# A nanobody against a Vibrionaceae glucosyltransferase

The surface this nanobody covers is a hydrophobic strand, flanked by helices and bordered by acidic loops. It belongs to UDP-glucose--lipooligosaccharide glucosyltransferase from Vibrionaceae, and the sequence used may be a single domain of the enzyme. All structures and effects on binding described here come from computation, with no laboratory measurement behind them.

Target sequence: MTPGELGCFASHYLLWEKCVQIDEPIVVIEDDAQLEPWFDDSFDDLAAFTPYGYLRLFVNGRYRPFTVIDKSQRHKVVHYHRGPGATRAYFITPSAASKFIASAHEWILAVDDYMDQFWNNNVPCRGLMPGVVKNETDFVSSVGKGEKVSKINRLTREIYNFRCALSRKWYLFRHPPSKG

Starting nanobody: EVQLVESGGGLVQPGGSLRLSCAASGFTSKYYTMAWFRQAPGKEREGVSGIISGSGNTYYADSVKGRFTISSDNAKNTVYLQMNSLRPEDTAVYYCARVDVIIRLHLKEEVYDYWGKGTLVTVSS

Residues are numbered sequentially along each chain, without an antibody numbering scheme. At the start, the binder's CDR1 lies against target Ile29, Asp31, Ala33 and Leu35, and CDR2 meets the helix bearing target Phe39, Asp40 and Phe43. CDR3 pairs with the strand at target Val27 and reaches target Lys18, Ile22 and Glu24. All mutations are in the binder, and each mutant is built on the best design so far.

## CDR3 and CDR2, from the Glu24 loop to Phe43

The Glu110→Arg mutant is predicted to bind about as well as the starting design. In CDR3, the glutamate only grazes target Ile22, whereas arginine hydrogen bonds to that residue's backbone and forms a salt bridge with target Glu24. The charges are complementary, but exposed ion pairs compete with water, which may be why they bring no clear gain. Glu110 stays.

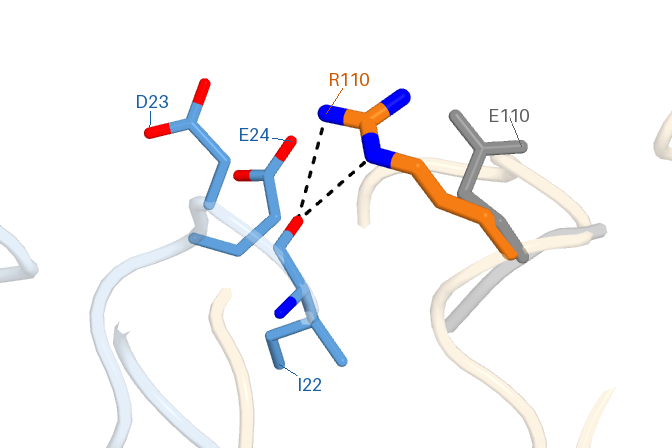
Glu110→Arg beside target Ile22, Asp23 and Glu24, with the old side chain in gray, the new one in orange and target residues in blue. Dashes in these pictures mark polar contacts in a single prediction; only those that persist from model to model count as bonds in the text.

For Asn57→Ser/Ile102→Asn, the predicted change in binding is a large decrease. Binder Asn57, in CDR2, normally hydrogen bonds to target Asp40 and rests on Phe43. Binder Ile102, in CDR3, pairs backbone to backbone with target Val27 and packs against Val27, Ile29 and Phe43. The mutant cannot be placed reliably on the target. Polar asparagine seems a poor match for that hydrophobic patch, although the two mutations cannot be separated here. Both are dropped.

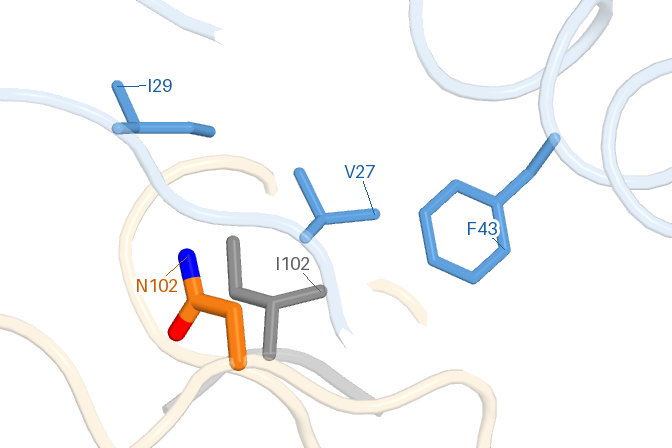
Ile102→Asn with target Val27, Ile29 and Phe43.

Gly54→Lys/Lys108→Arg, set against the best design so far, gives stronger predicted binding. In CDR3, Arg108 keeps the lysine's salt bridge with target Glu24 and adds a hydrogen bond to the backbone of Ile22. In CDR2, Lys54 brushes target Asp31 and Leu35, where glycine brushed only Leu35. Binder Tyr31 also gains packing against target Glu30 and Asp31, while binder Lys30 loses its hydrogen bond to the Ala33 backbone. The credit belongs to the pair, and both mutations are carried forward.

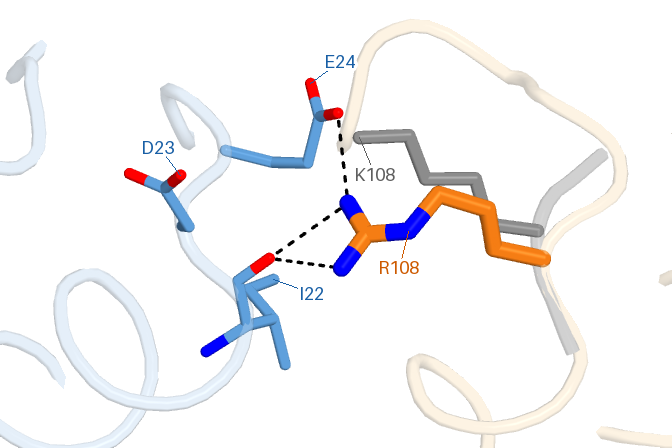
Lys108→Arg with target Ile22, Asp23 and Glu24.

With Arg104→Ile, the binder is expected to hold the target about as well as before. This CDR3 arginine makes only glancing contact with target Pro25, Phe43 and Asp44, while isoleucine packs against Phe43, Leu46 and Phe91. Binder Asn57, however, loses its hydrogen bond to target Asp40, which may offset the added hydrophobic contact. Arg104 is retained.

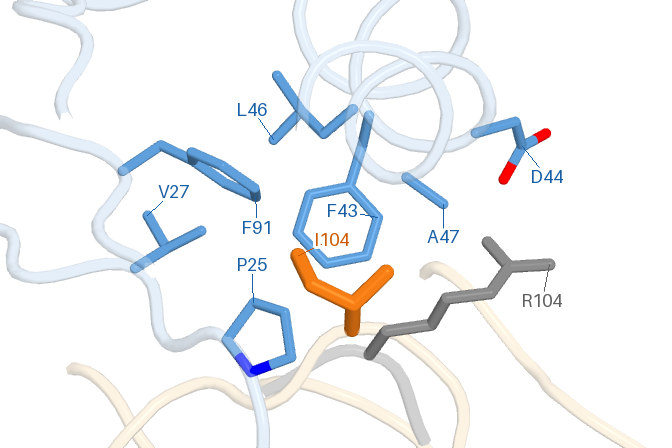
Arg104→Ile among target Pro25, Phe43, Asp44, Leu46 and Phe91.

The computed effect of Arg108→Phe is a decrease in binding. The hydrogen bond to target Ile22 and the salt bridge with Glu24 both disappear, and the ring scarcely reaches Glu24. A likely reading is that a bulky hydrophobic group takes up room beside this acidic loop and offers nothing in return. The mutation is set aside.

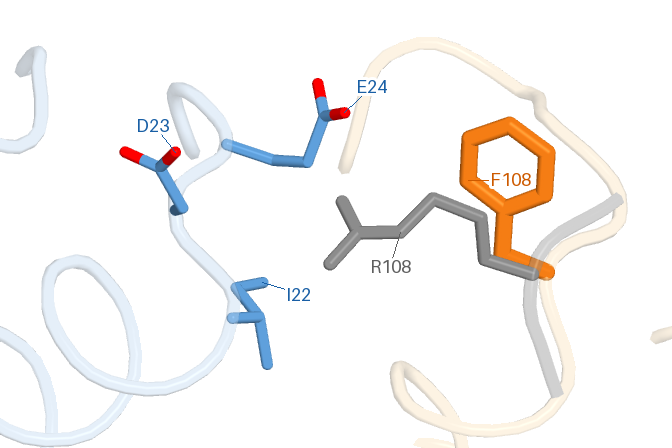
Arg108→Phe with target Ile22, Asp23 and Glu24.

## CDR2 along the Asp40 helix

Gly56→Pro, compared with the best design so far, is weaker in predicted binding. The glycine backbone hydrogen bonds to target Asp40, but proline has no amide hydrogen to donate and merely rests against that residue. Binder Ser55 also loses its packing on target Phe39, and a new hydrogen bond from binder Arg104 to the Phe43 backbone evidently does not compensate. The missing donor and the stiffer turn are both plausible causes. Proline is not kept.

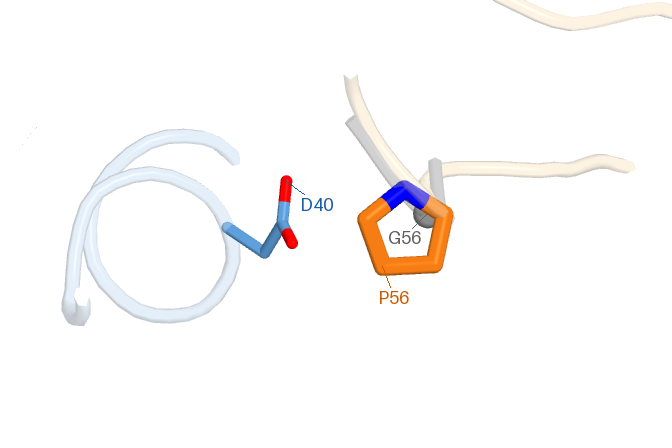
Gly56→Pro beside target Asp40.

The Gly56→Ser/Asn57→Tyr mutant is predicted to bind the target better. Binder Ser56 preserves the backbone hydrogen bond to target Asp40. Tyr57 gives up the asparagine's hydrogen bond to Asp40, but lies across target Asp40, Phe43 and Asp44 and hydrogen bonds to Asp44. Tyrosine plausibly suits this mixed surface, offering a ring for packing and a hydroxyl for the acid. Its share of the gain is not isolated, and both mutations join the best design so far.

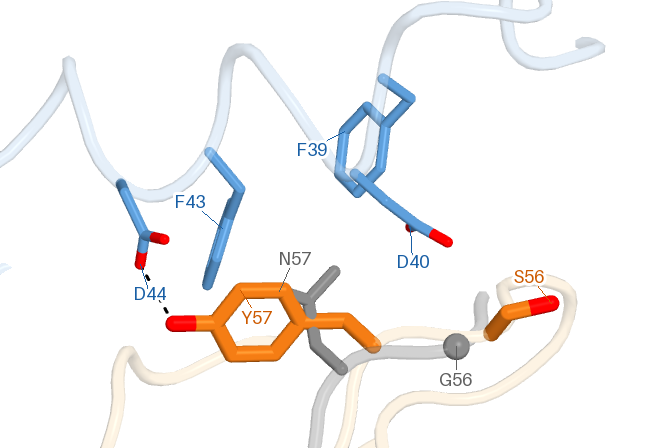
Asn57→Tyr and Gly56→Ser against target Phe39, Asp40, Phe43 and Asp44.

## The central strand and its flanks

For Ile102→Ser, modelled binding falls steeply. Serine keeps the backbone pairing and some packing with target Val27, but no longer reaches Ile29 or Phe43. Because this mutation comes alone, it suggests that backbone pairing is insufficient and that the side chain must also cover the hydrophobic patch between strand and helix. Ile102 stays.

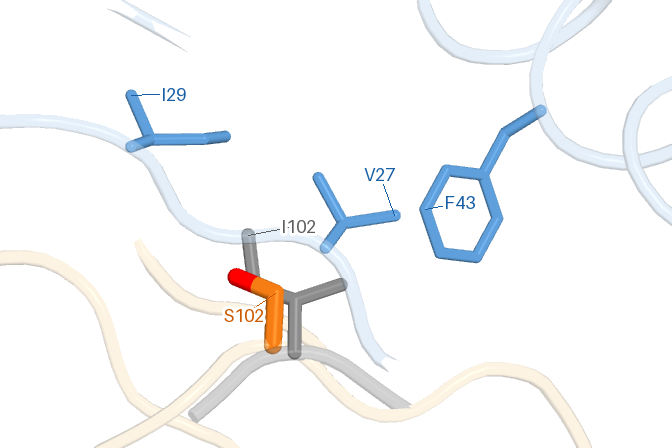
Ile102→Ser with target Val27, Ile29 and Phe43.

Lys54→Ser and the best design so far are roughly equivalent in predicted binding. The lysine lightly touches target Asp31, Ala33 and Leu35, and serine only Leu35, while binder Lys30 recovers its hydrogen bond to the Ala33 backbone. A positive charge at this edge of CDR2 therefore seems dispensable in this design. With no clear gain from serine, Lys54 remains.

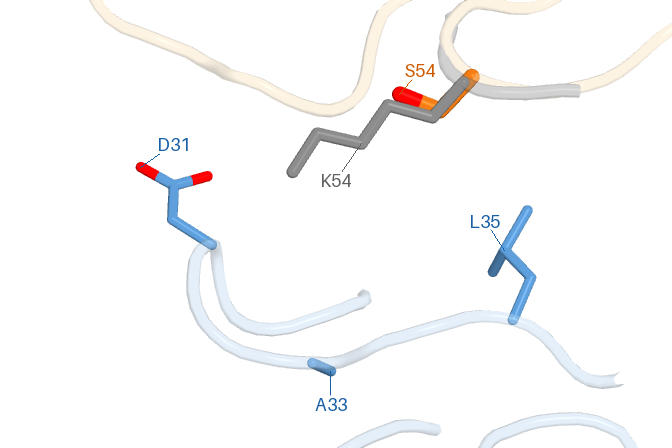
Lys54→Ser near target Asp31, Ala33 and Leu35.

The Asp113→Met mutant is expected to bind less well. Near the end of CDR3, the aspartate forms a salt bridge with target Lys18, which methionine can only pack against. Binder Val111 also loses its backbone hydrogen bond to Lys18. The ion pair may therefore help position the lysine for its other partner. Asp113 is retained.

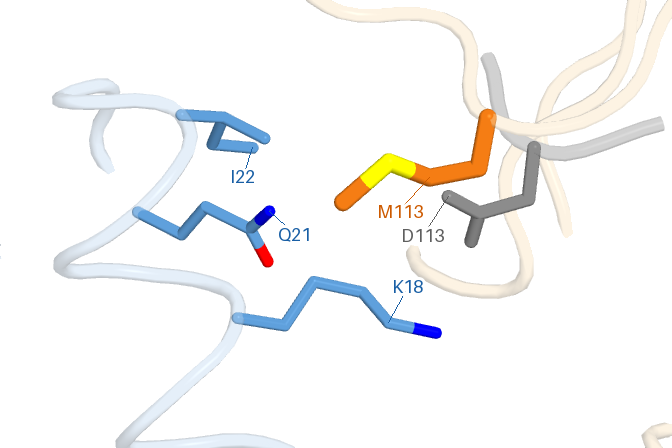
Asp113→Met with target Lys18, Gln21 and Ile22.

For Ile102→Tyr/Ile103→Leu, the prediction is a decrease in binding. Binder Tyr102 keeps the isoleucine's contacts and extends to target Phe39, while binder Ser55 loses its own packing on that residue. Leu103, like the isoleucine it replaces, only skims target Ile22, Pro25, Ile26 and Phe43. The larger ring may crowd CDR2, but the contacts do not settle which mutation is responsible. Neither is adopted.

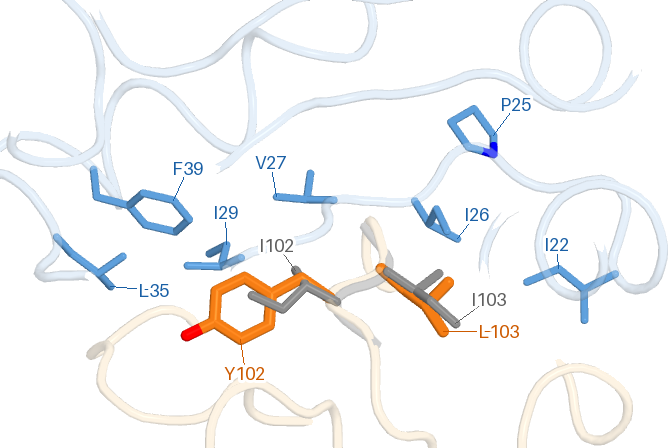
Ile102→Tyr and Ile103→Leu with target Ile22, Pro25, Ile26, Val27, Ile29 and Phe39.

Tyr57→Ser/Ile102→Ser, measured against the best design so far in the predictions, is far weaker. The mutant has no dependable bound arrangement. Both original side chains pack on target Phe43, with Tyr57 also holding Asp44 and Ile102 covering Val27 and Ile29. Serine at binder position 102 is already very costly alone, so this result says little about Tyr57 itself. Both original residues stay.

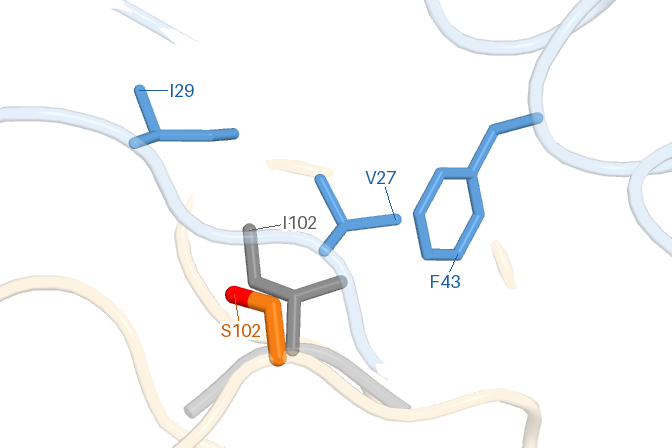
Ile102→Ser, from the double mutant, with target Val27, Ile29 and Phe43.

With Tyr31→His/Arg108→Trp, the binder is predicted to hold the target less well. In CDR1, Tyr31 packs on target Ile29, Glu30, Asp31 and Leu35 and hydrogen bonds to the Ala33 backbone. Histidine instead packs on target Val28 and bonds to the Ile29 backbone. Trp108 rests on target Glu24 but loses the arginine's polar contacts.

The surrounding interface shifts too. Binder Lys30 and Lys54 gain salt bridges with target Asp31, but the backbone hydrogen bonds from binder Lys30 to Asp31 and from binder Ser56 to Asp40 are lost, as is the packing of binder Val101 on target Leu15. Either mutation could contribute, and both are dropped.

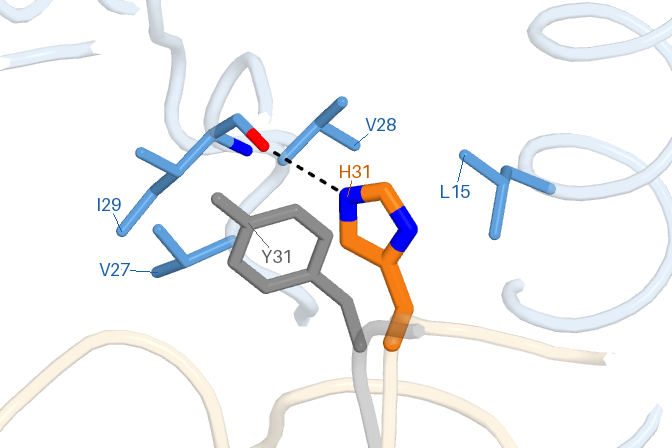
Tyr31→His with target Leu15, Val27, Val28 and Ile29, showing the old binder laid onto the new pose.

The computed change for Ser55→Gly/Val101→Gly is a large drop in binding. Binder Ser55 normally packs on target Phe39 and hydrogen bonds to Asp40, while binder Val101 sits against target Leu15 and Ile26. No trustworthy placement emerges for the mutant. The glycines remove those side chains and probably loosen both loops, though their separate costs are unknown. Neither is kept.

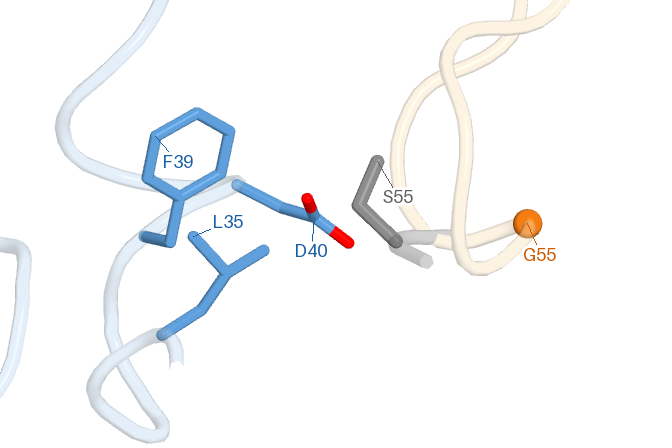
Ser55→Gly with target Leu35, Phe39 and Asp40, showing the mutant laid onto the earlier design's pose.

## The Glu24 and Asp31 loops

Arg108→Gly, relative to the best design so far, is stronger in predicted binding. Glycine makes no lasting contact with the target, giving up the arginine's bonds to Ile22 and Glu24. Instead, binder Arg104 forms a salt bridge with target Glu24 and binder Leu107 packs against it. Binder Lys54 also gains a hydrogen bond to the target's Asp31 backbone, while Ser55 loses its bond to target Asp40 and Arg104 leaves target Ala47.

Glycine may let CDR3 settle so that other residues engage Glu24. On that reading, the trouble with phenylalanine here is bulk without polar bonding, since the arginine's salt bridge can be spared. Gly108 is carried forward.

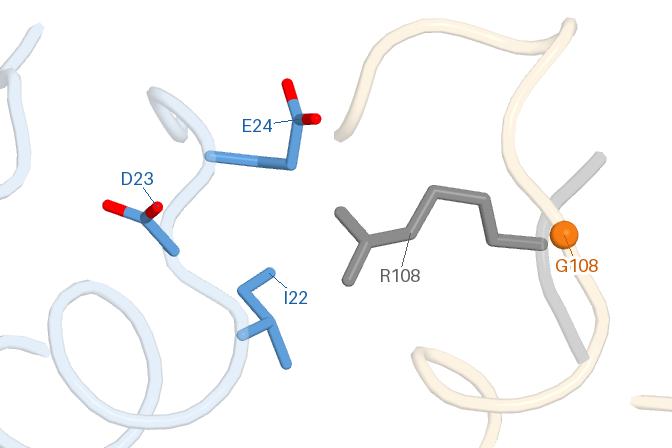
Arg108→Gly with target Ile22, Asp23 and Glu24.

The Ser29→Thr/Ile52→Ala mutant is expected to bind much more weakly. Its position on the target is too uncertain to read new contacts. Binder Ser29, in CDR1, only grazes target Asp31, whereas binder Ile52, in CDR2, packs on target Phe43. Shortening the isoleucine is the more plausible cause, but it is not tested alone. Both mutations are discarded.

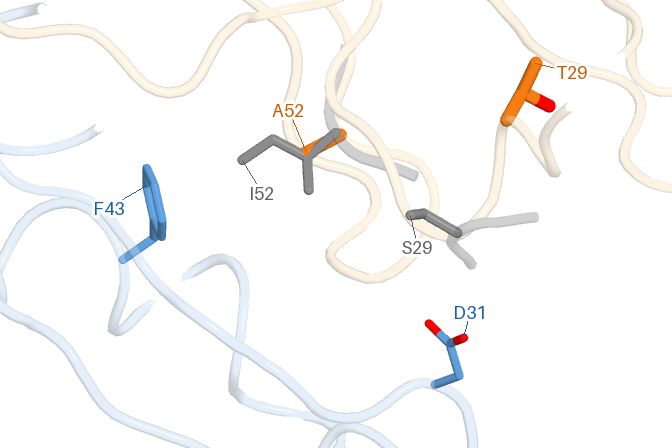
Ile52→Ala and Ser29→Thr with target Phe43 and Asp31, showing the mutant laid onto the earlier design's pose.

For Thr33→Gln/Glu110→Arg, predicted binding decreases. Binder position 33, in CDR1, has no steady target contact with either side chain, and Arg110 merely brushes target Ile22 where the glutamate makes no lasting contact. CDR3 rearranges: Arg104 and Leu107 release target Glu24, His106 hydrogen bonds to it, Ile103 packs on target Ile22, and Arg104 returns to target Ala47. The effect appears indirect. Arg110 alone is roughly neutral in the starting design, but that different background cannot pin the loss on Gln33. Neither is retained.

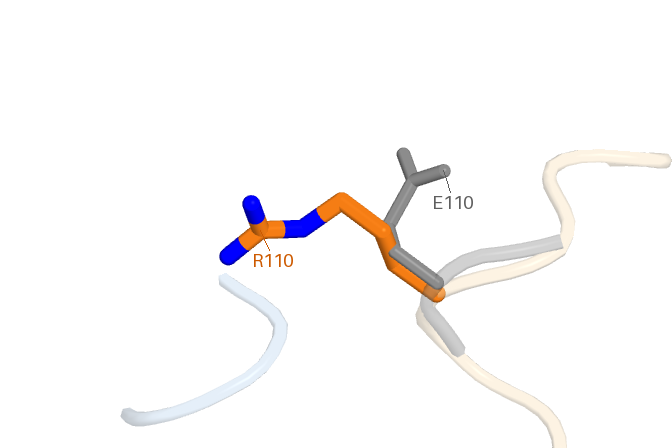
Glu110→Arg, with no target residue close enough to be drawn.

Ser29→Pro is about equivalent to the best design so far in predicted binding. Both side chains make only light contact with target Asp31. This peripheral CDR1 position apparently tolerates proline, in contrast to binder position 56, whose backbone hydrogen bonds to the target. Ser29 stays.

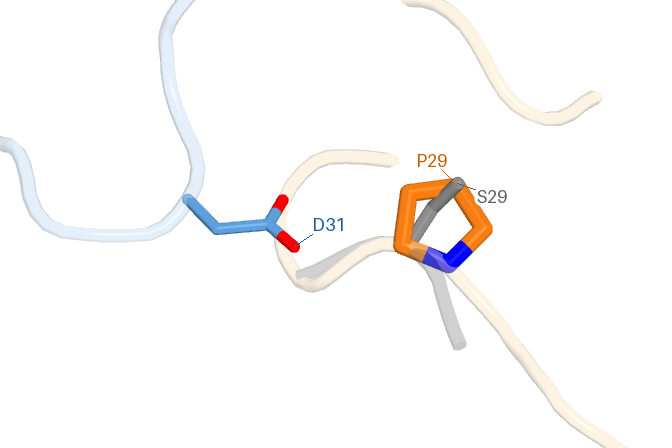
Ser29→Pro beside target Asp31.

## The assembled interface

The best design overall carries Gly54→Lys/Gly56→Ser/Asn57→Tyr/Lys108→Gly relative to the start. It is predicted to bind far better than the starting nanobody, and its interface is modelled with confidence.

Final nanobody: EVQLVESGGGLVQPGGSLRLSCAASGFTSKYYTMAWFRQAPGKEREGVSGIISKSSYTYYADSVKGRFTISSDNAKNTVYLQMNSLRPEDTAVYYCARVDVIIRLHLGEEVYDYWGKGTLVTVSS

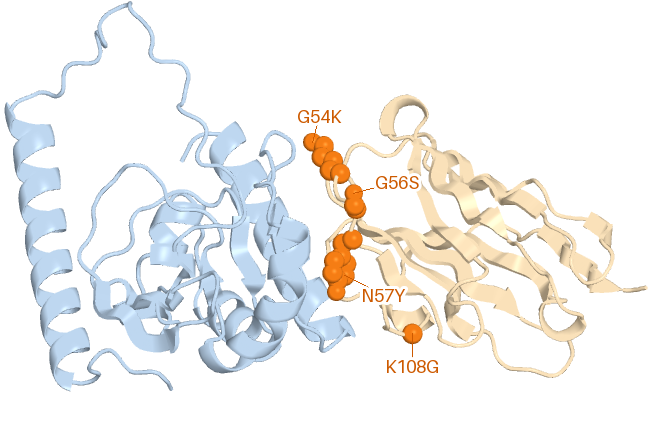
The whole final complex, with the target in pale blue, the binder in pale orange and the side chains that differ from the start as orange spheres.

The predictions favor a hydrophobic center built on binder Ile102, which pairs with the backbone of target Val27 and covers Ile29 and Phe43. Binder Ile52 on target Phe43, Val101 on target Leu15 and Ile26, and Tyr31 along the Asp31 loop also look worth preserving, although each is changed only alongside another mutation.

Around that center, they favor a backbone donor at binder position 56 for target Asp40, with Ser56 and Tyr57 as the best pairing tried. They also favor an acid at binder position 113 for target Lys18, and glycine at 108, with Arg104 and Leu107 engaging target Glu24. Binder positions 29 and 54 appear more forgiving.

The predictions disfavor small polar residues at binder position 102, proline at 56, aromatic bulk at 108 and loss of the charge at 113. Added contacts at the rim do not reliably improve predicted binding, so each is best judged by what happens to the rest of the interface.